# Tuning a nanobody against an Ignavibacteria nucleotidyltransferase domain

A phenylalanine stood out at the binding site, set beside a tyrosine in a helical stretch of the target. That target was a polymerase beta nucleotidyltransferase domain-containing protein from unclassified Ignavibacteria, and the binder was a 118-residue nanobody.

Target sequence: MDKRKISLIKDTVSGVLDRSKVELNRIVLFGSYAKNEQKEDSDIDLIIVSKNFRNDTYFKRIDKVLNLNSTLVKTLKKPFDVLLYSDIEWNDSATMMIREAKKNGKTLYCN

Starting nanobody: QVQLVESGGGLVQAGGSLRLSCAASGFTSNGYVMAWFRRAPGKEREFVAAIHRSRGPTFYTDSVKGRFTISRDHAKNTVSLQMNSLRPEDTAVYYCATHDLLELKTYWGQGTRVTVSA

Predicted complex (target, then binder):
Amino acid sequence: MDKRKISLIKDTVSGVLDRSKVELNRIVLFGSYAKNEQKEDSDIDLIIVSKNFRNDTYFKRIDKVLNLNSTLVKTLKKPFDVLLYSDIEWNDSATMMIREAKKNGKTLYCN
Amino acid sequence: QVQLVESGGGLVQAGGSLRLSCAASGFTSNGYVMAWFRRAPGKEREFVAAIHRSRGPTFYTDSVKGRFTISRDHAKNTVSLQMNSLRPEDTAVYYCATHDLLELKTYWGQGTRVTVSA
């Protein structure tokens, strides 16, 4: 993935989260794009980490950043698969997906 | 139009098991998040479990962790909830839901009743 697309992803995510009053702590690219195994129809797989997701059910997290997926798709003209985790879940490696992303993923942003 | 149809509810004794299924049709064939919610008598609907469309990450409310397992069958476009070690407080109408992240819309099924007797 080229530097222009990475910058555009970072700016888009930051803009949506700022408007939603959700602190952006980390963006991680994972899956086929992180491994350079993507095909033309592959999703861009992202993990978004925020301390504001603590104690939220997954549906509440989606509601907090309601337009994130649609804005990414409109801006980059690619399908996205966006996972939302708290900083506690990320730091504790709470799921198999987080552990895989720490092993094979690429951090695009960290505060 | 998205349609979600739940099945598998019934009456079971405490300690028993049930498996709920949710068949999805319409625009959500690639459903981004599939979830189960439940509504006990006199209470508001609460989140139970969710599964993401891609690599299958799962999320559970604390009261069901270790007892309930959400899974999906890609070939049948179904989502299941395996409920083990059932307790009377699990008595509720269980609803399947999907959230379309692109259209920002949640679709709900009509529900299936689960009754757990002491």

Every structure and effect on binding described here came from a prediction model, not from a laboratory test. Residues are numbered sequentially along each chain, without an antibody numbering scheme. Each candidate carried one or two mutations in the nanobody's binding loops (CDRs) and was compared with the parent, the best design up to that point.

## CDR1 and CDR2

The first candidate, Val33Leu/Arg53Ser, lengthened a hydrophobic side chain in CDR1 and removed a positive charge from CDR2. The starting nanobody could not be placed reliably on the target, so none of its residues had assignable contacts. Predicted affinity diminished versus the parent. The candidate's placement was also uncertain, and neither mutation could be singled out as the cause.

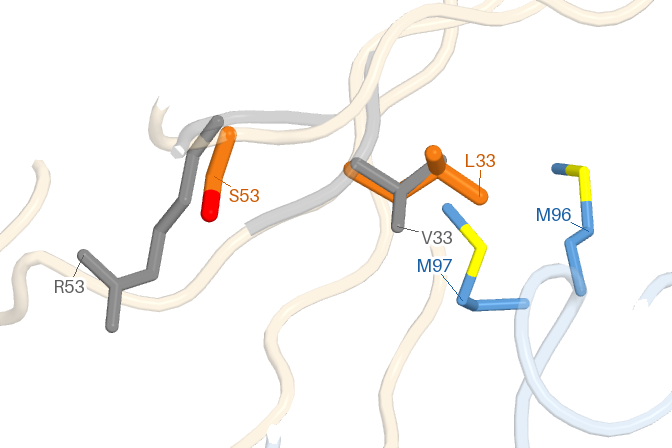
Val33Leu/Arg53Ser near target Met96 and Met97, with old side chains in gray, new ones in orange and target residues in blue. Throughout, dashed lines are the polar contacts of just the one model drawn; only those that persist from model to model count as bonds in the text.

Phe59Met exchanged an aromatic ring in the nanobody's CDR2 for a flexible, sulfur-containing chain. With methionine swapped in, the nanobody ended up a weaker predicted binder. No dependable pose emerged, but since both residues are hydrophobic, greasiness alone was probably not enough here.

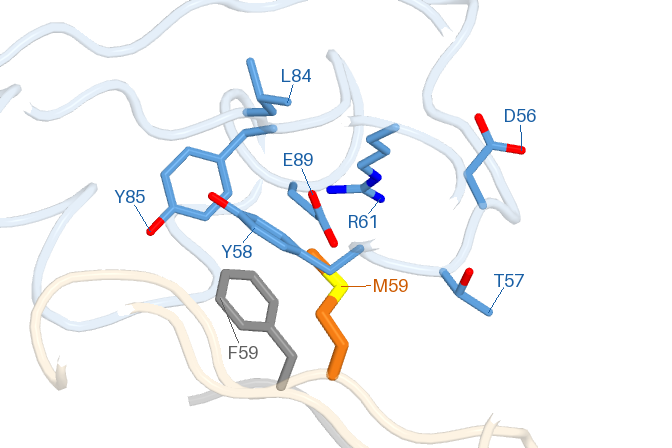
Phe59Met, shown with target residues including Tyr58, Leu84 and Tyr85.

His52Arg replaced a compact, mostly neutral ring in CDR2 with a long, positively charged side chain. The mutation destabilized the modelled complex. There were no trustworthy contacts to show whether length or charge was responsible.

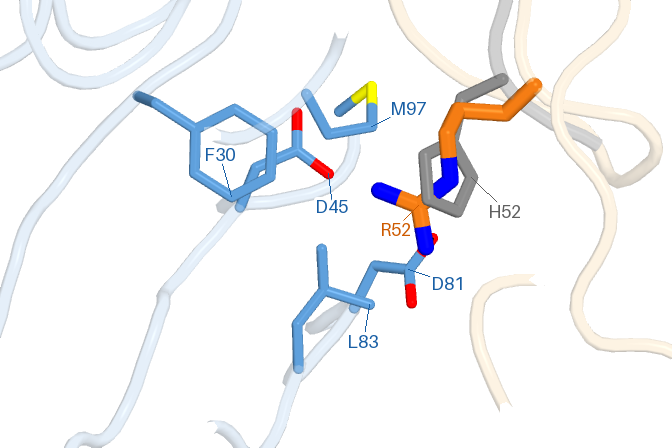
His52Arg near target Phe30, Asp45, Asp81, Leu83 and Met97.

His52Arg/Pro57Asn paired that arginine with a second CDR2 mutation, trading a rigid proline for a polar residue with a freer backbone. Computed affinity fell below the parent's, and the binding mode remained unresolved. Whatever asparagine did on its own, it did not bring the arginine variant back to the parent's level.

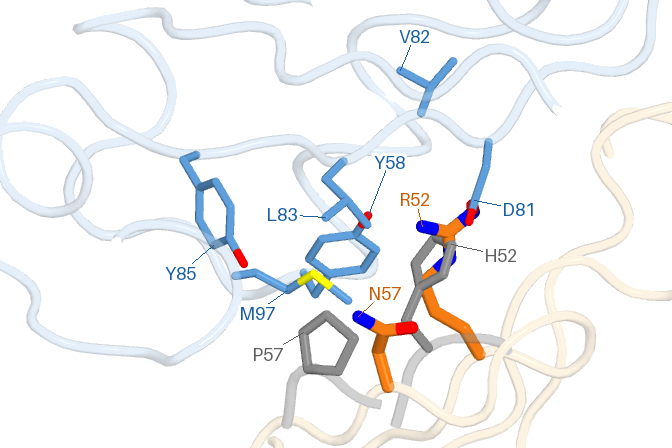
His52Arg/Pro57Asn, shown with target residues including Tyr58, Asp81, Leu83 and Met97.

## CDR3 and the rings of CDR2

Leu102Asp put a short, negatively charged side chain in place of a hydrophobic one in CDR3. The swap left the nanobody a weaker binder in the prediction. Aspartate is costly to pull out of water without a polar partner, a possible reason that the uncertain pose could not confirm.

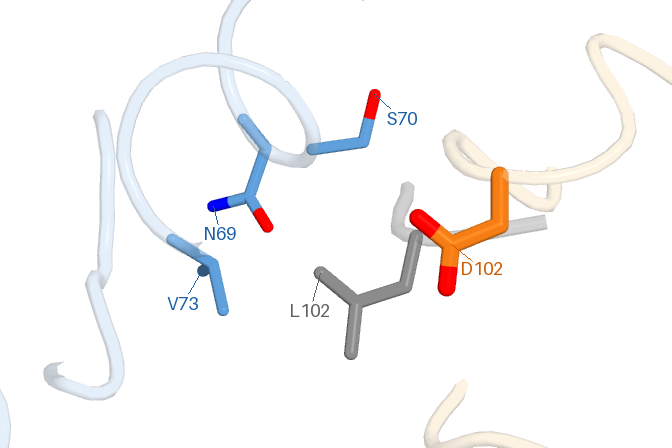
Leu102Asp beside target Asn69, Ser70 and Val73.

Thr106Asp placed the same acid farther along CDR3, replacing threonine's hydroxyl and methyl groups. The outcome was a less stable predicted complex. With neither design docked convincingly, contacts offered no explanation.

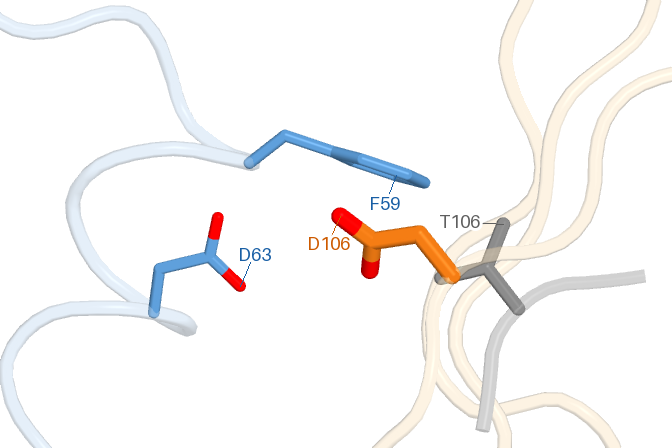
Thr106Asp beside target Phe59 and Asp63.

Back in CDR2, Phe59Tyr kept the aromatic ring and added a hydroxyl at its tip. Expected affinity dropped relative to the parent. The pose was still doubtful, but together with the methionine result, this suggested that the position preferred a ring without a polar addition.

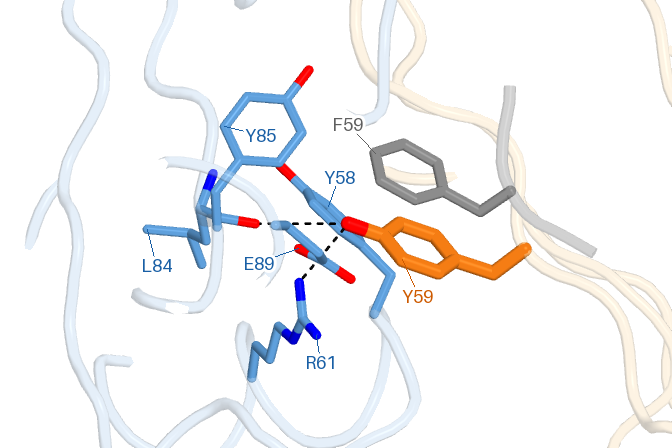
Phe59Tyr among target Tyr58, Arg61, Leu84, Tyr85 and Glu89.

His52Pro removed histidine's hydrogen-bonding ring and constrained the CDR2 backbone. With proline in place, the nanobody was predicted to bind more weakly. It found no settled position on the target, so a distorted loop was only one possible cause.

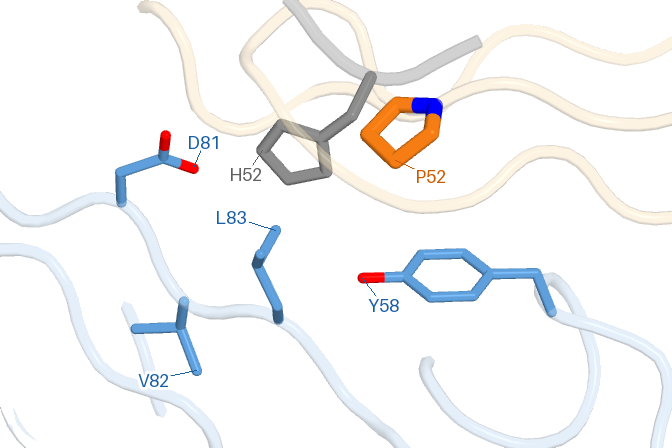
His52Pro with target Tyr58, Asp81, Val82 and Leu83.

His52Lys gave the same position a flexible chain ending in a charged amine. This destabilized the computed complex. Contacts again could not be assigned, although lysine and arginine together suggested that long, positive side chains suited the position poorly.

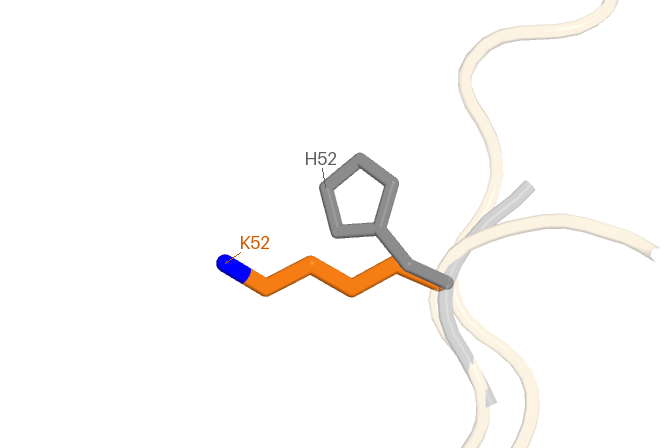
His52Lys, with no target residue close enough to be drawn.

His52Val introduced a small, branched, nonpolar side chain. Predicted affinity stayed about level with that of the parent, which was kept. The pose remained unclear, but the tolerance of valine implied that histidine's polar ring was dispensable in this background.

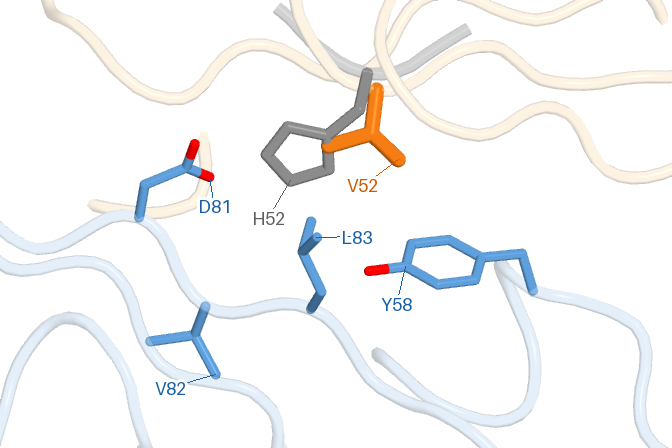
His52Val near target Tyr58, Asp81, Val82 and Leu83.

His52Phe replaced the histidine with a larger, wholly nonpolar ring. The nanobody ended up a weaker predicted binder, still without a reliable placement. Taken together, the substitutions hinted that position 52 suited a fairly compact, uncharged residue other than proline.

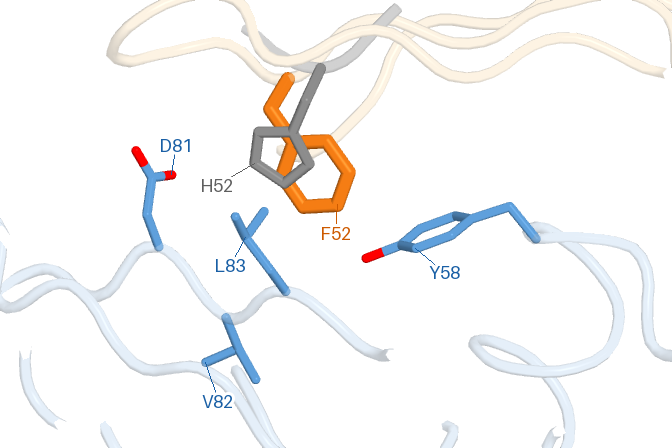
His52Phe beside target Tyr58, Asp81, Val82 and Leu83.

Phe59Leu turned the nanobody's flat aromatic side chain into a branched aliphatic one. The modelled complex lost stability, and no contacts could be trusted. Methionine, tyrosine and leucine had now all fallen short, which pointed to a need for both phenylalanine's shape and its nonpolar character.

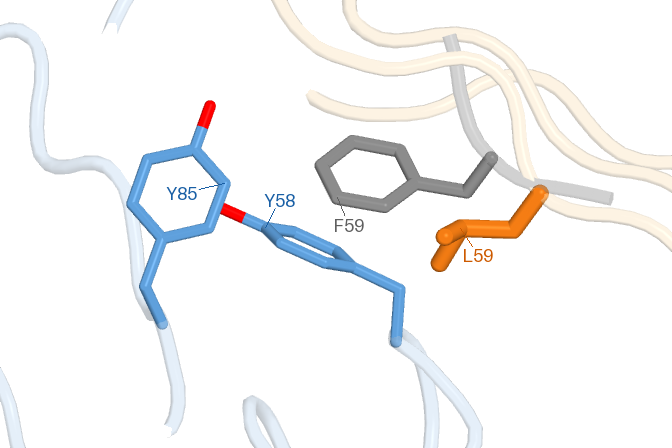
Phe59Leu with target Tyr58 and Tyr85.

## CDR3 and CDR1

Leu104Ile moved a side-chain branch one carbon closer to the CDR3 backbone. The parent was still the starting design, so the leucine had no known partners. Predicted affinity improved, and this candidate became the parent. The nanobody now took a well-defined pose, with its Ile104 resting against Leu66 and Asn67 on a target helix. Because leucine and isoleucine are isomers, the gain probably came from shape, through either a closer fit to the helix or a steadier loop.

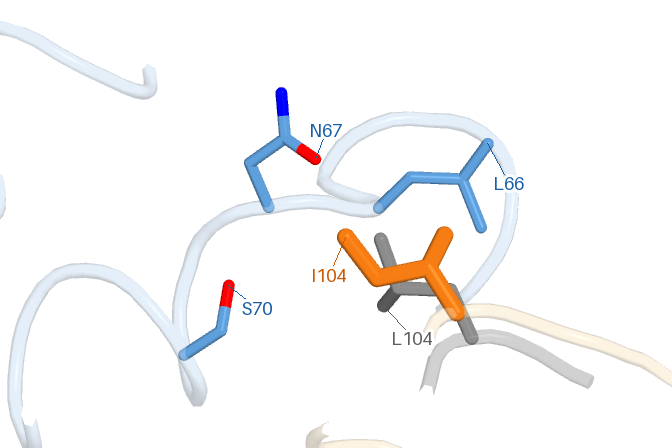
Leu104Ile beside target Leu66, Asn67 and Ser70.

Thr106Asp was then made in the new parent, where the threonine lay against the target's Phe59, the site's distinctive phenylalanine. Swapping in aspartate gave a weaker predicted binder, and the pose became uncertain again. A carboxylate is a poor partner for a nonpolar ring, and the target's nearby Asp63 may have added repulsion. That reading also fitted the mutation's result in the starting design.

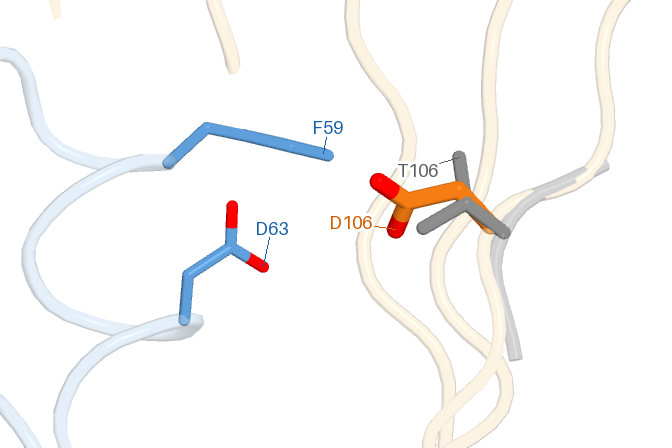
Thr106Asp, shown with target Phe59 and Asp63.

Gly31Ser added a small hydroxyl-bearing side chain in CDR1, where glycine had made no consistent contact with the target. The mutation greatly stabilized the predicted complex and was carried forward with Ile104. The new serine only grazed target Asn69 and Phe80. Elsewhere, the nanobody's framework Phe47 gained contact with target Tyr58, while its His99 lost contact with target Ile62. So light a touch hardly explained so large a gain. Serine restricts the backbone more than glycine does, and it may have steadied CDR1 and adjusted how the whole nanobody sat.

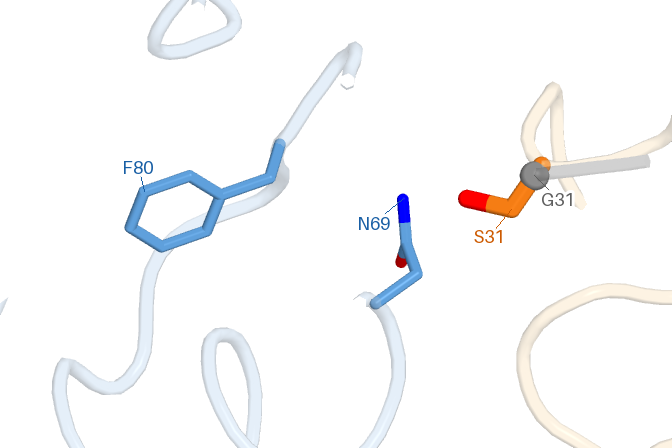
Gly31Ser near target Asn69 and Phe80.

## The target's hydrophobic surfaces and acidic patch

Phe59Leu/Leu102His altered two hydrophobic contacts at once. In the parent, the nanobody's Phe59 leaned on target Tyr58 and Tyr85, and its Leu102 met target Val73. Predicted affinity diminished sharply, and the candidate could no longer be placed with confidence. Leucine may have fitted the tyrosines less well, and histidine was probably a poorer match for a nonpolar valine. Phe59Leu alone had been unfavorable in the starting design, but its share of this loss was unknown.

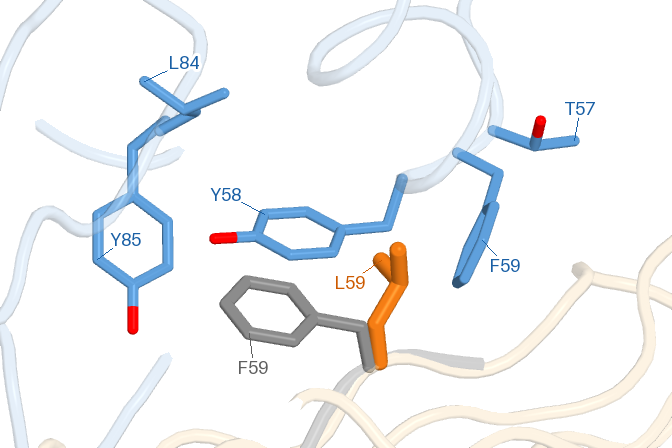
Phe59Leu among target Thr57, Tyr58, Phe59, Leu84 and Tyr85.

Arg55His/Phe59Leu combined the same change at the tyrosines with another in CDR2. The parent's Arg55 formed a salt bridge with target Asp45 and lay against that residue, Phe30 and Asp81. With both swaps, the nanobody ended up a far weaker predicted binder, lacking a clear pose. Histidine is shorter than arginine and mostly uncharged, so it was unlikely to sustain the salt bridge, although its effect could not be separated from that of Phe59Leu.

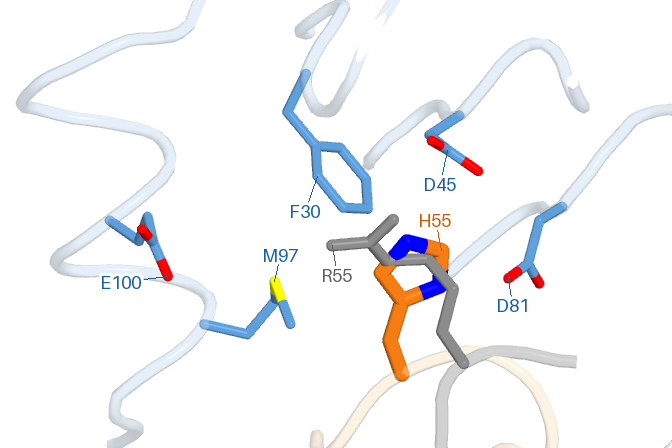
Arg55His with target Phe30, Asp45, Asp81, Met97 and Glu100.

Arg55Lys changed only the arginine that bridged to target Asp45, replacing its broad guanidinium group with a compact amine. The modelled complex was about as stable as before, and the parent kept its arginine. Lysine preserved the salt bridge and packing with Asp45 but gave up the contacts with target Phe30 and Asp81. A positive charge with enough reach therefore seemed to matter more than the extra packing.

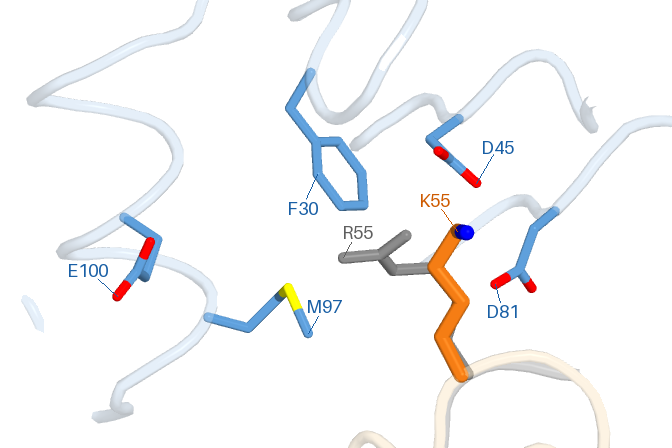
Arg55Lys near target Phe30, Asp45, Asp81, Met97 and Glu100.

Pro57Ser/Leu101Phe loosened the CDR2 backbone and enlarged a hydrophobic side chain in CDR3. The proline had touched target Leu83 and Met97, and the leucine had touched target Asn69. Predicted affinity improved greatly over the parent, and both mutations were kept.

The new Ser57 retained only the Leu83 contact, while Phe101 reached target Ile62 as well as Asn69. The nanobody's Ser31 gained a hydrogen bond to Asn69, and its Ser54 moved its hydrogen bond from target Asp81 to Asp43 while settling against Asp81. Its Val33 lost contact with Ile62. The larger ring may have covered the helical surface better, and serine may have let CDR2 relax toward the acidic residues, but neither mutation was tested alone.

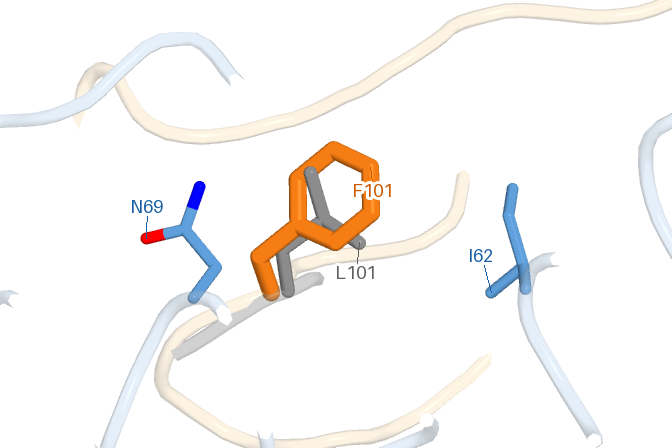
Leu101Phe beside target Ile62 and Asn69.

## The whole interface

The best design overall was Gly31Ser/Pro57Ser/Leu101Phe/Ile104 in composition, with the isoleucine inherited from Leu104Ile. It was predicted to bind far better than the starting nanobody, through a confidently modelled interface.

Final nanobody: QVQLVESGGGLVQAGGSLRLSCAASGFTSNSYVMAWFRRAPGKEREFVAAIHRSRGSTFYTDSVKGRFTISRDHAKNTVSLQMNSLRPEDTAVYYCATHDFLEIKTYWGQGTRVTVSA

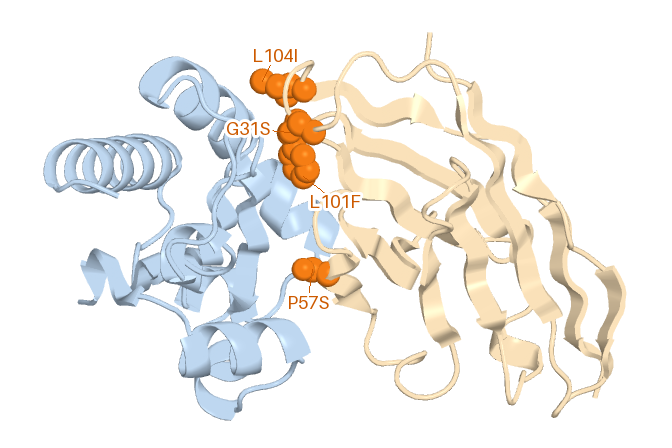
The final complex, with the target in pale blue, the nanobody in pale orange and the side chains that differ from the start as orange spheres.

The predictions favored a binder that enclosed the target's Phe59, here with nanobody Val33, Ala35, His99 and the framework residues Phe37 and Phe47. Against target Tyr58, Leu83 and Tyr85, they preferred phenylalanine at nanobody position 59 to every alternative tried. The nanobody's His52 ended up hydrogen-bonded to target Tyr58 and Asp81, although valine had been tolerated in the starting design. At the acidic patch, a long, positive residue suited position 55. Either arginine or lysine reached target Asp45, and the final arginine also paired with Glu100.

Along the target's helical surface from Ile62 to Val73, the predictions favored a hydrophobic CDR3 bearing Phe101, Leu102 and Ile104, with Phe101 supported only in combination with Ser57. In CDR1, they strongly preferred serine to glycine at position 31, next to target Asn69. They disfavored aspartate at nanobody positions 102 and 106, methionine, tyrosine or leucine at 59, and arginine, lysine, phenylalanine or proline at 52.